Nanobody variants against ribosomal protein uL18

The target is large ribosomal subunit protein uL18: MKYTRKDSIIKRHRRVRKKVFGTSERPRLSVFRSNMHIYAQVIDDTKQHTLVAASTLEAEVKSTIKSGANCDASIQIGKLIAQRSLEKGIEKVVFDRGGNLYHGRVKALAEAAREAGLDF

The starting nanobody, numbered sequentially along its chain, is: EVKLVESGGGLVQPGGSLRLSCAASGSISRFDAMGWYRQTPGKQRDLVADIFGSGFTPYGDSVKGRFTISRDNTKNTVYLQMNSLKPEDTAVYYCYGEDEDEKIYWGQGTQVTVSS

Here is the predicted structure of the unmutated complex.
């Protein structure tokens, strides 16, 4: 009997939505995904304060990406959020996939952020 | 099957205000993202605003500061308050929702016309 990794992820996603809390020392990397765009924020939940942001809505990103609806765009946003975080001395985060499945665009963003130097 | 129905469009003078509503036939809590897009003839749909369950509400550059997206889970409705309207805001406005399985639901659209 076959049981795919995607089926397992979908099942876990539908059953549990957990809250992820970020601190000043290890802020929350949050990902929001919509039809045509992907958004990343690094948030200090103790202050309700966004420290770093990156998205496919930005003019800088629009000039280098044809669409915000694919994994290539997500890789760019992952690199960008990591670069901006490191420039502010933020090296460690806790990942919050925001109710999204860990695959496709969300996974591409997270892996690119790790490769660019964020620890999570 | 959830259906989305837009209302509140119409003709308004420059500087005026309109409030669009998007009523869902079921619970909107099932959607990870909802929002509004708009389309003018000969162009692709452009993002007006997204709204997420977390309260995160990103806006397109051309509407920031003038439009406000909100939702009422008890009425299963998403709203778009449009202030300081300009002729450039003339378009068909579409409500959408995306569920956790990445399935997209679109309304049929409502016309907004900003003209003297």
């Amino acid at each position: 009997m076959k049981y795919t990794r995607k089926d397992s992820i979908i099942k876990r996603h539908r059953r549990v939505r957990k809250k992820v809390f970020g601190t000043s020392e290890r802020p929350r990397l949050s990902v929001f995904r919509s039809n045509m765009h992907i958004y990343a924020q690094v948030i200090d939940d103790t202050k309700q304060h966004t420290l770093v942001a990156a998205s496919t809505l930005e003019a800088e990103v629009k000039s280098t990406i044809k669409s915000g609806a694919n994994c290539d765009a997500s890789i760019q946003i992952g690199k960008l959020i990591a670069q901006r975080s490191l420039e502010k001395g933020i090296e460690k985060v806790v990942f919050d996939r925001g109710g999204n499945l860990y695959h496709g665009r969300v996974k591409a963003l997270a892996e690119a952020a790790r490769e660019a130097g964020l620890d999570f | 099957e959830v259906k989305l129905v837009e209302s509140g469009g119409g003709l308004v003078q420059p500087g005026g205000s309109l409030r669009l509503s998007c009523a869902a036939s079921g619970s909107i809590s099932r959607f990870d993202a909802m929002g509004w897009y708009r389309q003018t003839p000969g162009k692709q749909r452009d993002l007006v605003a997204d709204i997420f369950g977390s309260g995160f509400t990103p806006y397109g550059d051309s509407v920031k500061g003038r439009f406000t997206i909100s939702r009422d889970n008890t009425k299963n409705t998403v709203y778009l308050q449009m202030n300081s309207l300009k002729p450039e805001d003339t378009a068909v406005y579409y409500c959408y929702g995306e569920d956790e399985d990445e399935k997209i639901y679109w309304g049929q659209g409502t016309q907004v016309t900003v003209s003297s």

All structures and binding changes described here are computed predictions, not experimental observations.

The first variant, D32N/I104H, alters the binder's D32 in CDR1, which grazes target G99 and N100, and its I104 in CDR3, which rests against target N35. The pair is predicted to boost binding over the starting design and becomes the reference. Binder N32 lies against target G99 and hydrogen-bonds to its backbone, while H104 only brushes target N35. An amide can donate a hydrogen bond where a carboxylate cannot, which may explain the gain, although neither mutation is tested alone.

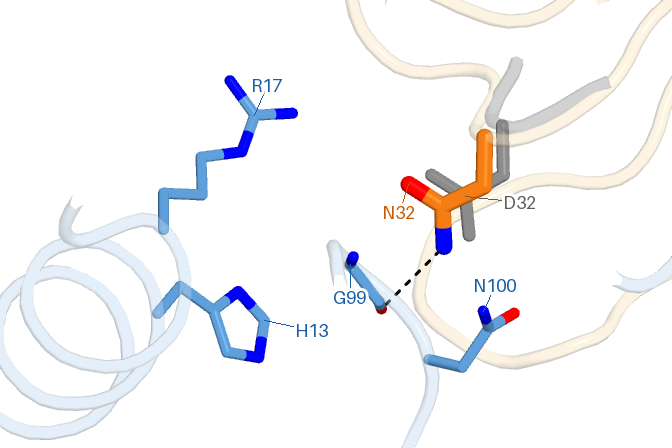
D32N is shown near target H13, R17, G99 and N100, with the old side chain gray, the new one orange and target residues blue. The close-ups each come from a single predicted structure, whose polar contacts are dashed; the text counts only contacts that most of the models share.

F52Y adds a hydroxyl to a CDR2 ring that contacts target F32, R33 and Y39. This is predicted to diminish binding, and the reference stands. The tyrosine hydrogen-bonds to the backbone of target R33 but leaves target Y39, suggesting that the aromatic contact is worth more than the new bond.

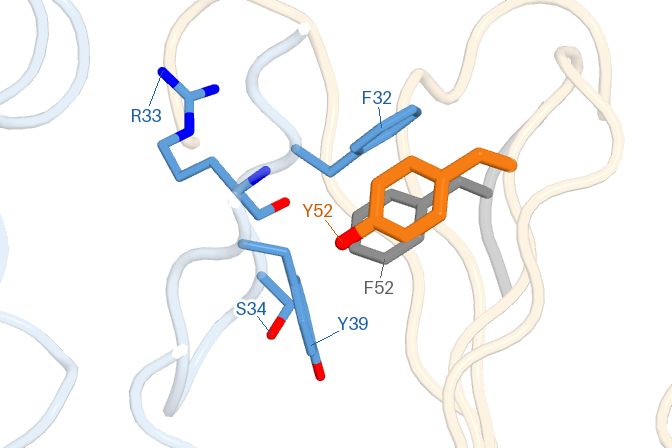
F52Y is shown with target F32, R33, S34 and Y39.

In CDR1, R30S/N32G replaces R30, which has no lasting target contact, and N32, which bonds to the backbone of target G99. Predicted binding diminishes, so neither mutation is kept. Both new residues stay clear of the target, making the loss of the asparagine's bond the likelier cause.

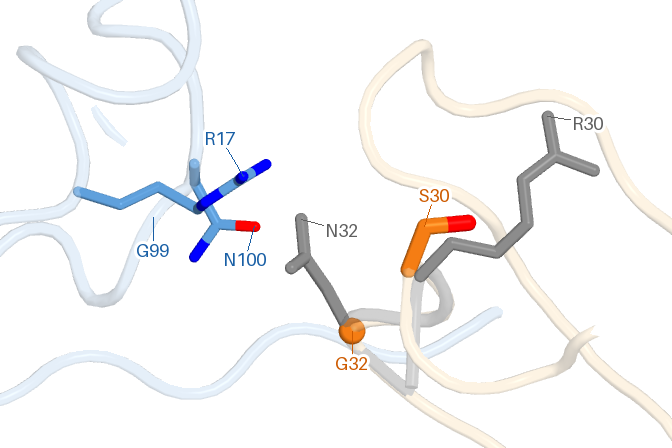
N32G and R30S are shown with target R17, G99 and N100.

S54N changes a CDR2 serine that sits against target F32. The mutation is predicted to boost binding and joins the reference. The asparagine keeps that contact, while new backbone-directed hydrogen bonds link binder Y37 to target N35 and binder E100 to target L101. The benefit may therefore come from a better overall seating of the nanobody.

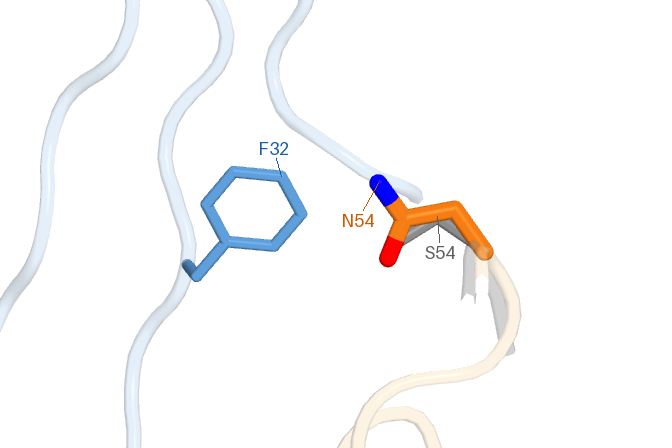
S54N is shown beside target F32.

N32P/E98H changes binder N32, now bonded to target G99 and N100, and E98 in CDR3, which touches target S34 and forms a salt bridge with R33. The model predicts sharply diminished binding, and the reference is unchanged. Proline makes no stable contact, and histidine lies against target R33 and S34 without the bridge. Either loss of polar pairing could be responsible.

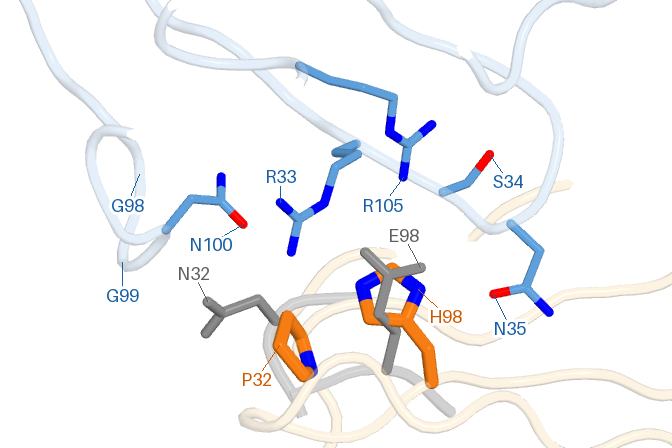
E98H and N32P are shown with target R33, S34, N35, G98, G99, N100 and R105.

Y59Q/E102P replaces Y59 in CDR2, which skims target L57, and E102 in CDR3, which forms salt bridges with target R33 and R105. Together they are predicted to boost binding, and both carry forward. Binder Q59 remains marginal, P102 rests against target R33, and the backbone of binder D101 gains a hydrogen bond to target H103. Proline may stiffen CDR3 enough to outweigh the lost bridges, though its effect is not separated from that of Y59Q.

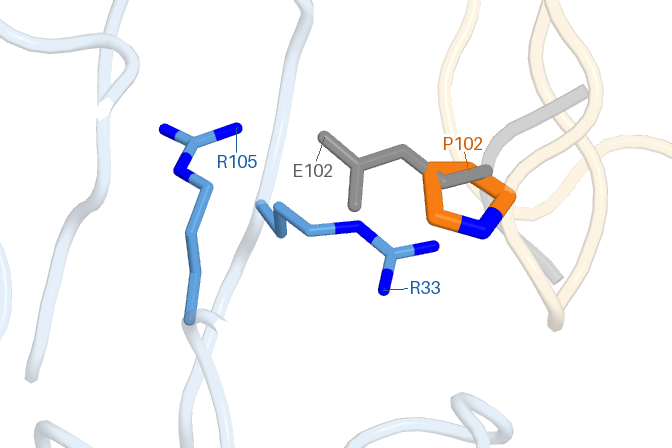
E102P is shown with target R33 and R105.

F52S/Y96S removes the binder's F52 ring, which meets target F32, R33 and Y39, and its Y96 ring in CDR3, which lies against target N35. Binding is predicted to diminish greatly, and the variant is dropped. Binder S52 reaches only target F32, and S96 hardly reaches N35. The serines are probably too small to cover these surfaces.

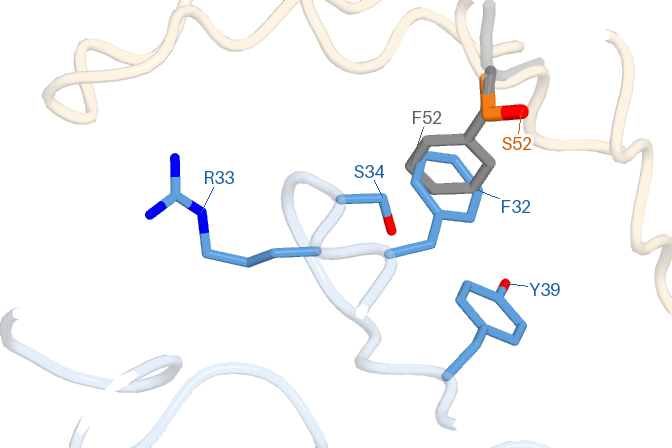
F52S is shown with target F32, R33, S34 and Y39.

F52I/Y96Q puts medium-sized side chains in place of the same rings, again the partners of target F32, R33, Y39 and N35. The prediction is a steep drop in binding, leaving the reference in place. No reliable bound arrangement emerges, so the new contacts and each mutation's share are unknown.

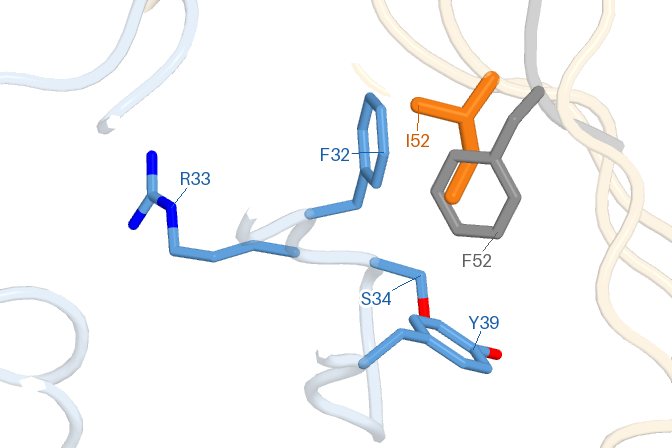
F52I is shown with target F32, R33, S34 and Y39.

F52L changes only the binder ring that meets target F32, R33 and Y39. It is predicted to diminish binding severely and is not retained. The model again cannot place the nanobody with confidence. Since leucine is also hydrophobic, the site seems to need the flat shape of phenylalanine as well as its nonpolar character.

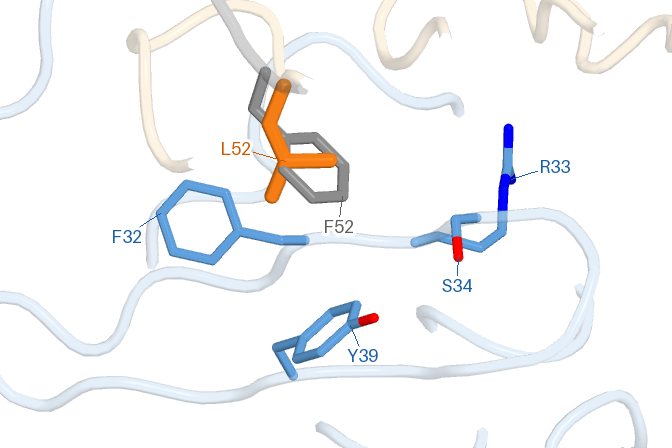
F52L, laid onto the earlier design's pose, is shown with target F32, R33, S34 and Y39.

D50E lengthens a CDR2 acid that hydrogen-bonds to target S34 and Y39. Predicted binding diminishes markedly, so aspartate stays. Glutamate keeps both bonds, but binder N32 and D101 no longer lie against target G99 and L101, respectively. The extra methylene may shift the nanobody away from that target loop.

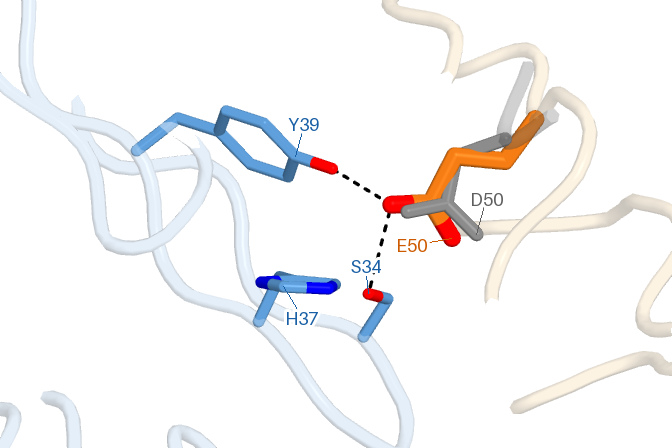
D50E is shown with target S34, H37 and Y39.

N32Y puts a large ring in place of the binder amide bonded to target G99 and N100. This is predicted to diminish binding strongly, and the reference holds. Tyrosine keeps a bond to target N100 but trades G99 for the backbone of R33, while binder A33 and E98 lose contact with target S34. Its bulk probably disturbs its neighbors, and like glycine and proline it lacks the bond to target G99.

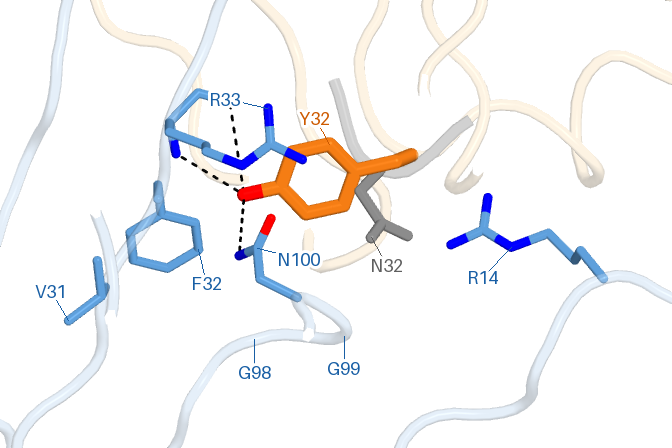
N32Y is shown with target R14, V31, F32, R33, G98, G99 and N100.

Within CDR3, Y96G/E100Y changes Y96, the partner of target N35, and E100, which lies along target N100 and L101 and pairs backbones with the latter. A large fall in predicted binding follows, and neither is adopted. Binder G96 scarcely meets target N35, Y100 moves to target G99, and binder N32 loses its hold there. The missing ring, the lost backbone pairing and competition for G99 could all contribute.

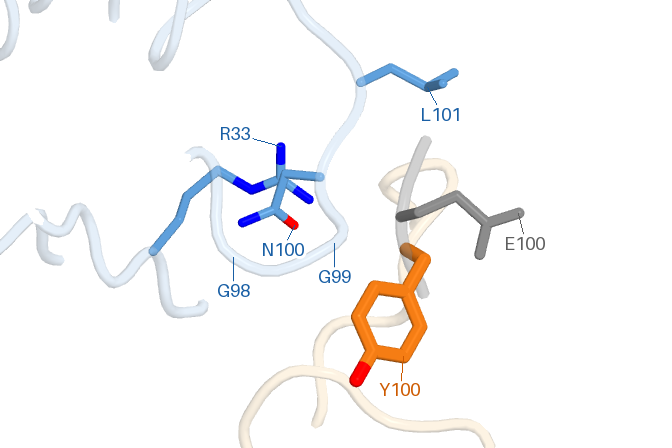
E100Y is shown with target R33, G98, G99, N100 and L101.

N32G/P102E replaces binder N32, bonded to target G99 and N100, and restores glutamate in place of P102, which leans on target R33. The combination is predicted to diminish binding substantially and is set aside. The salt bridge to target R33 returns, but glycine makes no lasting contact and binder E100 loses its backbone bond to target L101. The bridge apparently cannot offset a looser grip on that loop.

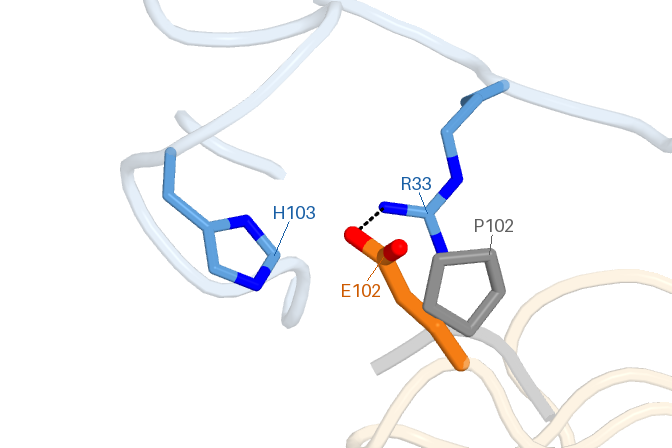
P102E is shown with target R33 and H103.

N54K/H104F alters binder N54, which touches target F32, and H104, at the edge of target N35. Modelled binding diminishes sharply, and the reference remains. With no dependable placement of the nanobody, contacts cannot explain the loss or assign it to either mutation.

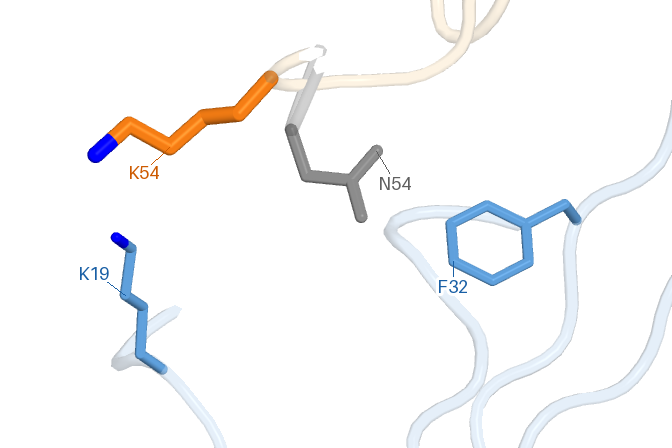
N54K, laid onto the earlier design's pose, is shown with target K19 and F32.

H104S shrinks only the binder histidine that brushes target N35. It is predicted to diminish binding greatly, so histidine is kept. Serine gains a hydrogen bond to target N35, while binder D101 loses contact with target L101. These changes do not readily explain so large an effect, though histidine may help shape CDR3.

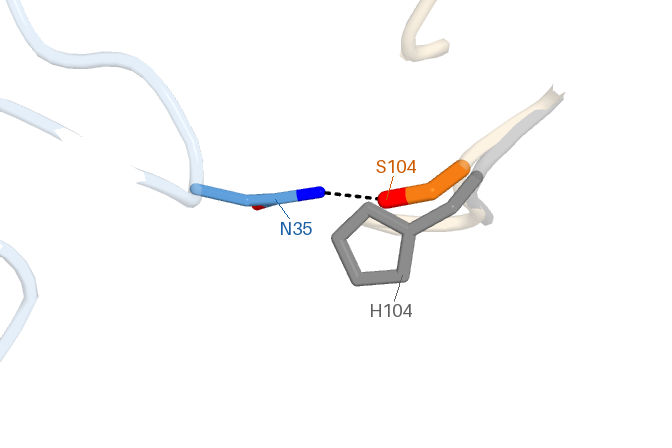
H104S is shown beside target N35, with the old binder laid onto the new pose.

A33P/P102D replaces A33 in CDR1, which sits against target S34, and P102, which rests on target R33. The pair is predicted to diminish binding heavily and is discarded. Binder P33 still touches target S34 and D102 forms a salt bridge with R33, but binder N32 lets go of target G99 and N100. Proline may distort CDR1 next to N32, and its removal from CDR3 may add to the cost.

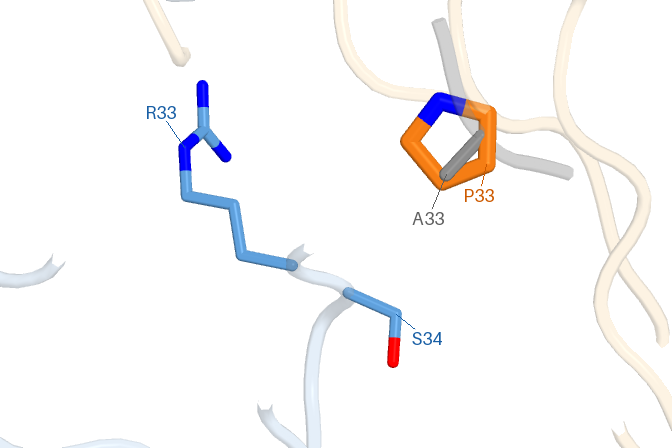
A33P is shown with target R33 and S34.

The best design carries D32N/S54N/Y59Q/E102P/I104H, has a confidently modelled interface, and is predicted to bind far better than the start: EVKLVESGGGLVQPGGSLRLSCAASGSISRFNAMGWYRQTPGKQRDLVADIFGNGFTPQGDSVKGRFTISRDNTKNTVYLQMNSLKPEDTAVYYCYGEDEDPKHYWGQGTQVTVSS

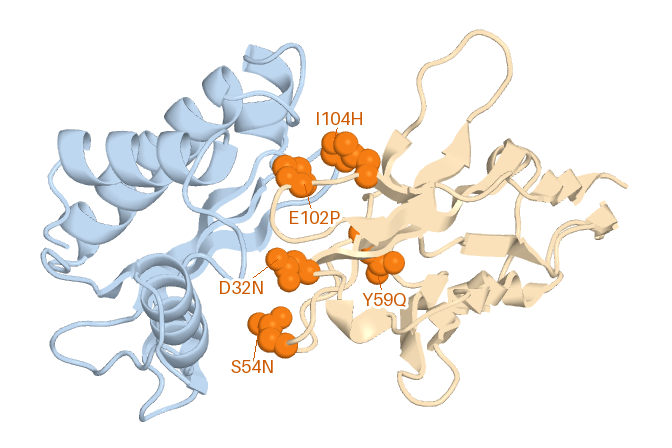
The whole final complex is shown with the target pale blue, the binder pale orange and side chains that differ from the start as orange spheres.

The predictions favor a binder that covers the target's F32–Y39 stretch while holding its G99–H103 loop. On the first surface, they favor phenylalanine at binder position 52 against target F32, R33 and Y39, a short acid at 50 for target S34 and Y39, and asparagine at 54 beside target F32. Binder Y37, L47, F56 and P58 also contribute contacts but are not varied. For the loop, the preferred residue is asparagine at binder position 32, bonded to target G99 and N100, alongside CDR3 backbone bonds to target L101 and H103.

In CDR3, histidine at 104 is preferred to serine. The predictions also lean toward tyrosine at 96 against target N35, glutamate at 98 paired with target R33, glutamate at 100 and proline at 102, although these are only changed alongside other mutations. They argue against replacing binder F52, lengthening D50, or putting glycine, proline or a bulky ring at 32. An added hydrogen bond or salt bridge is not enough in itself, since several variants gain one and are still predicted to bind less well.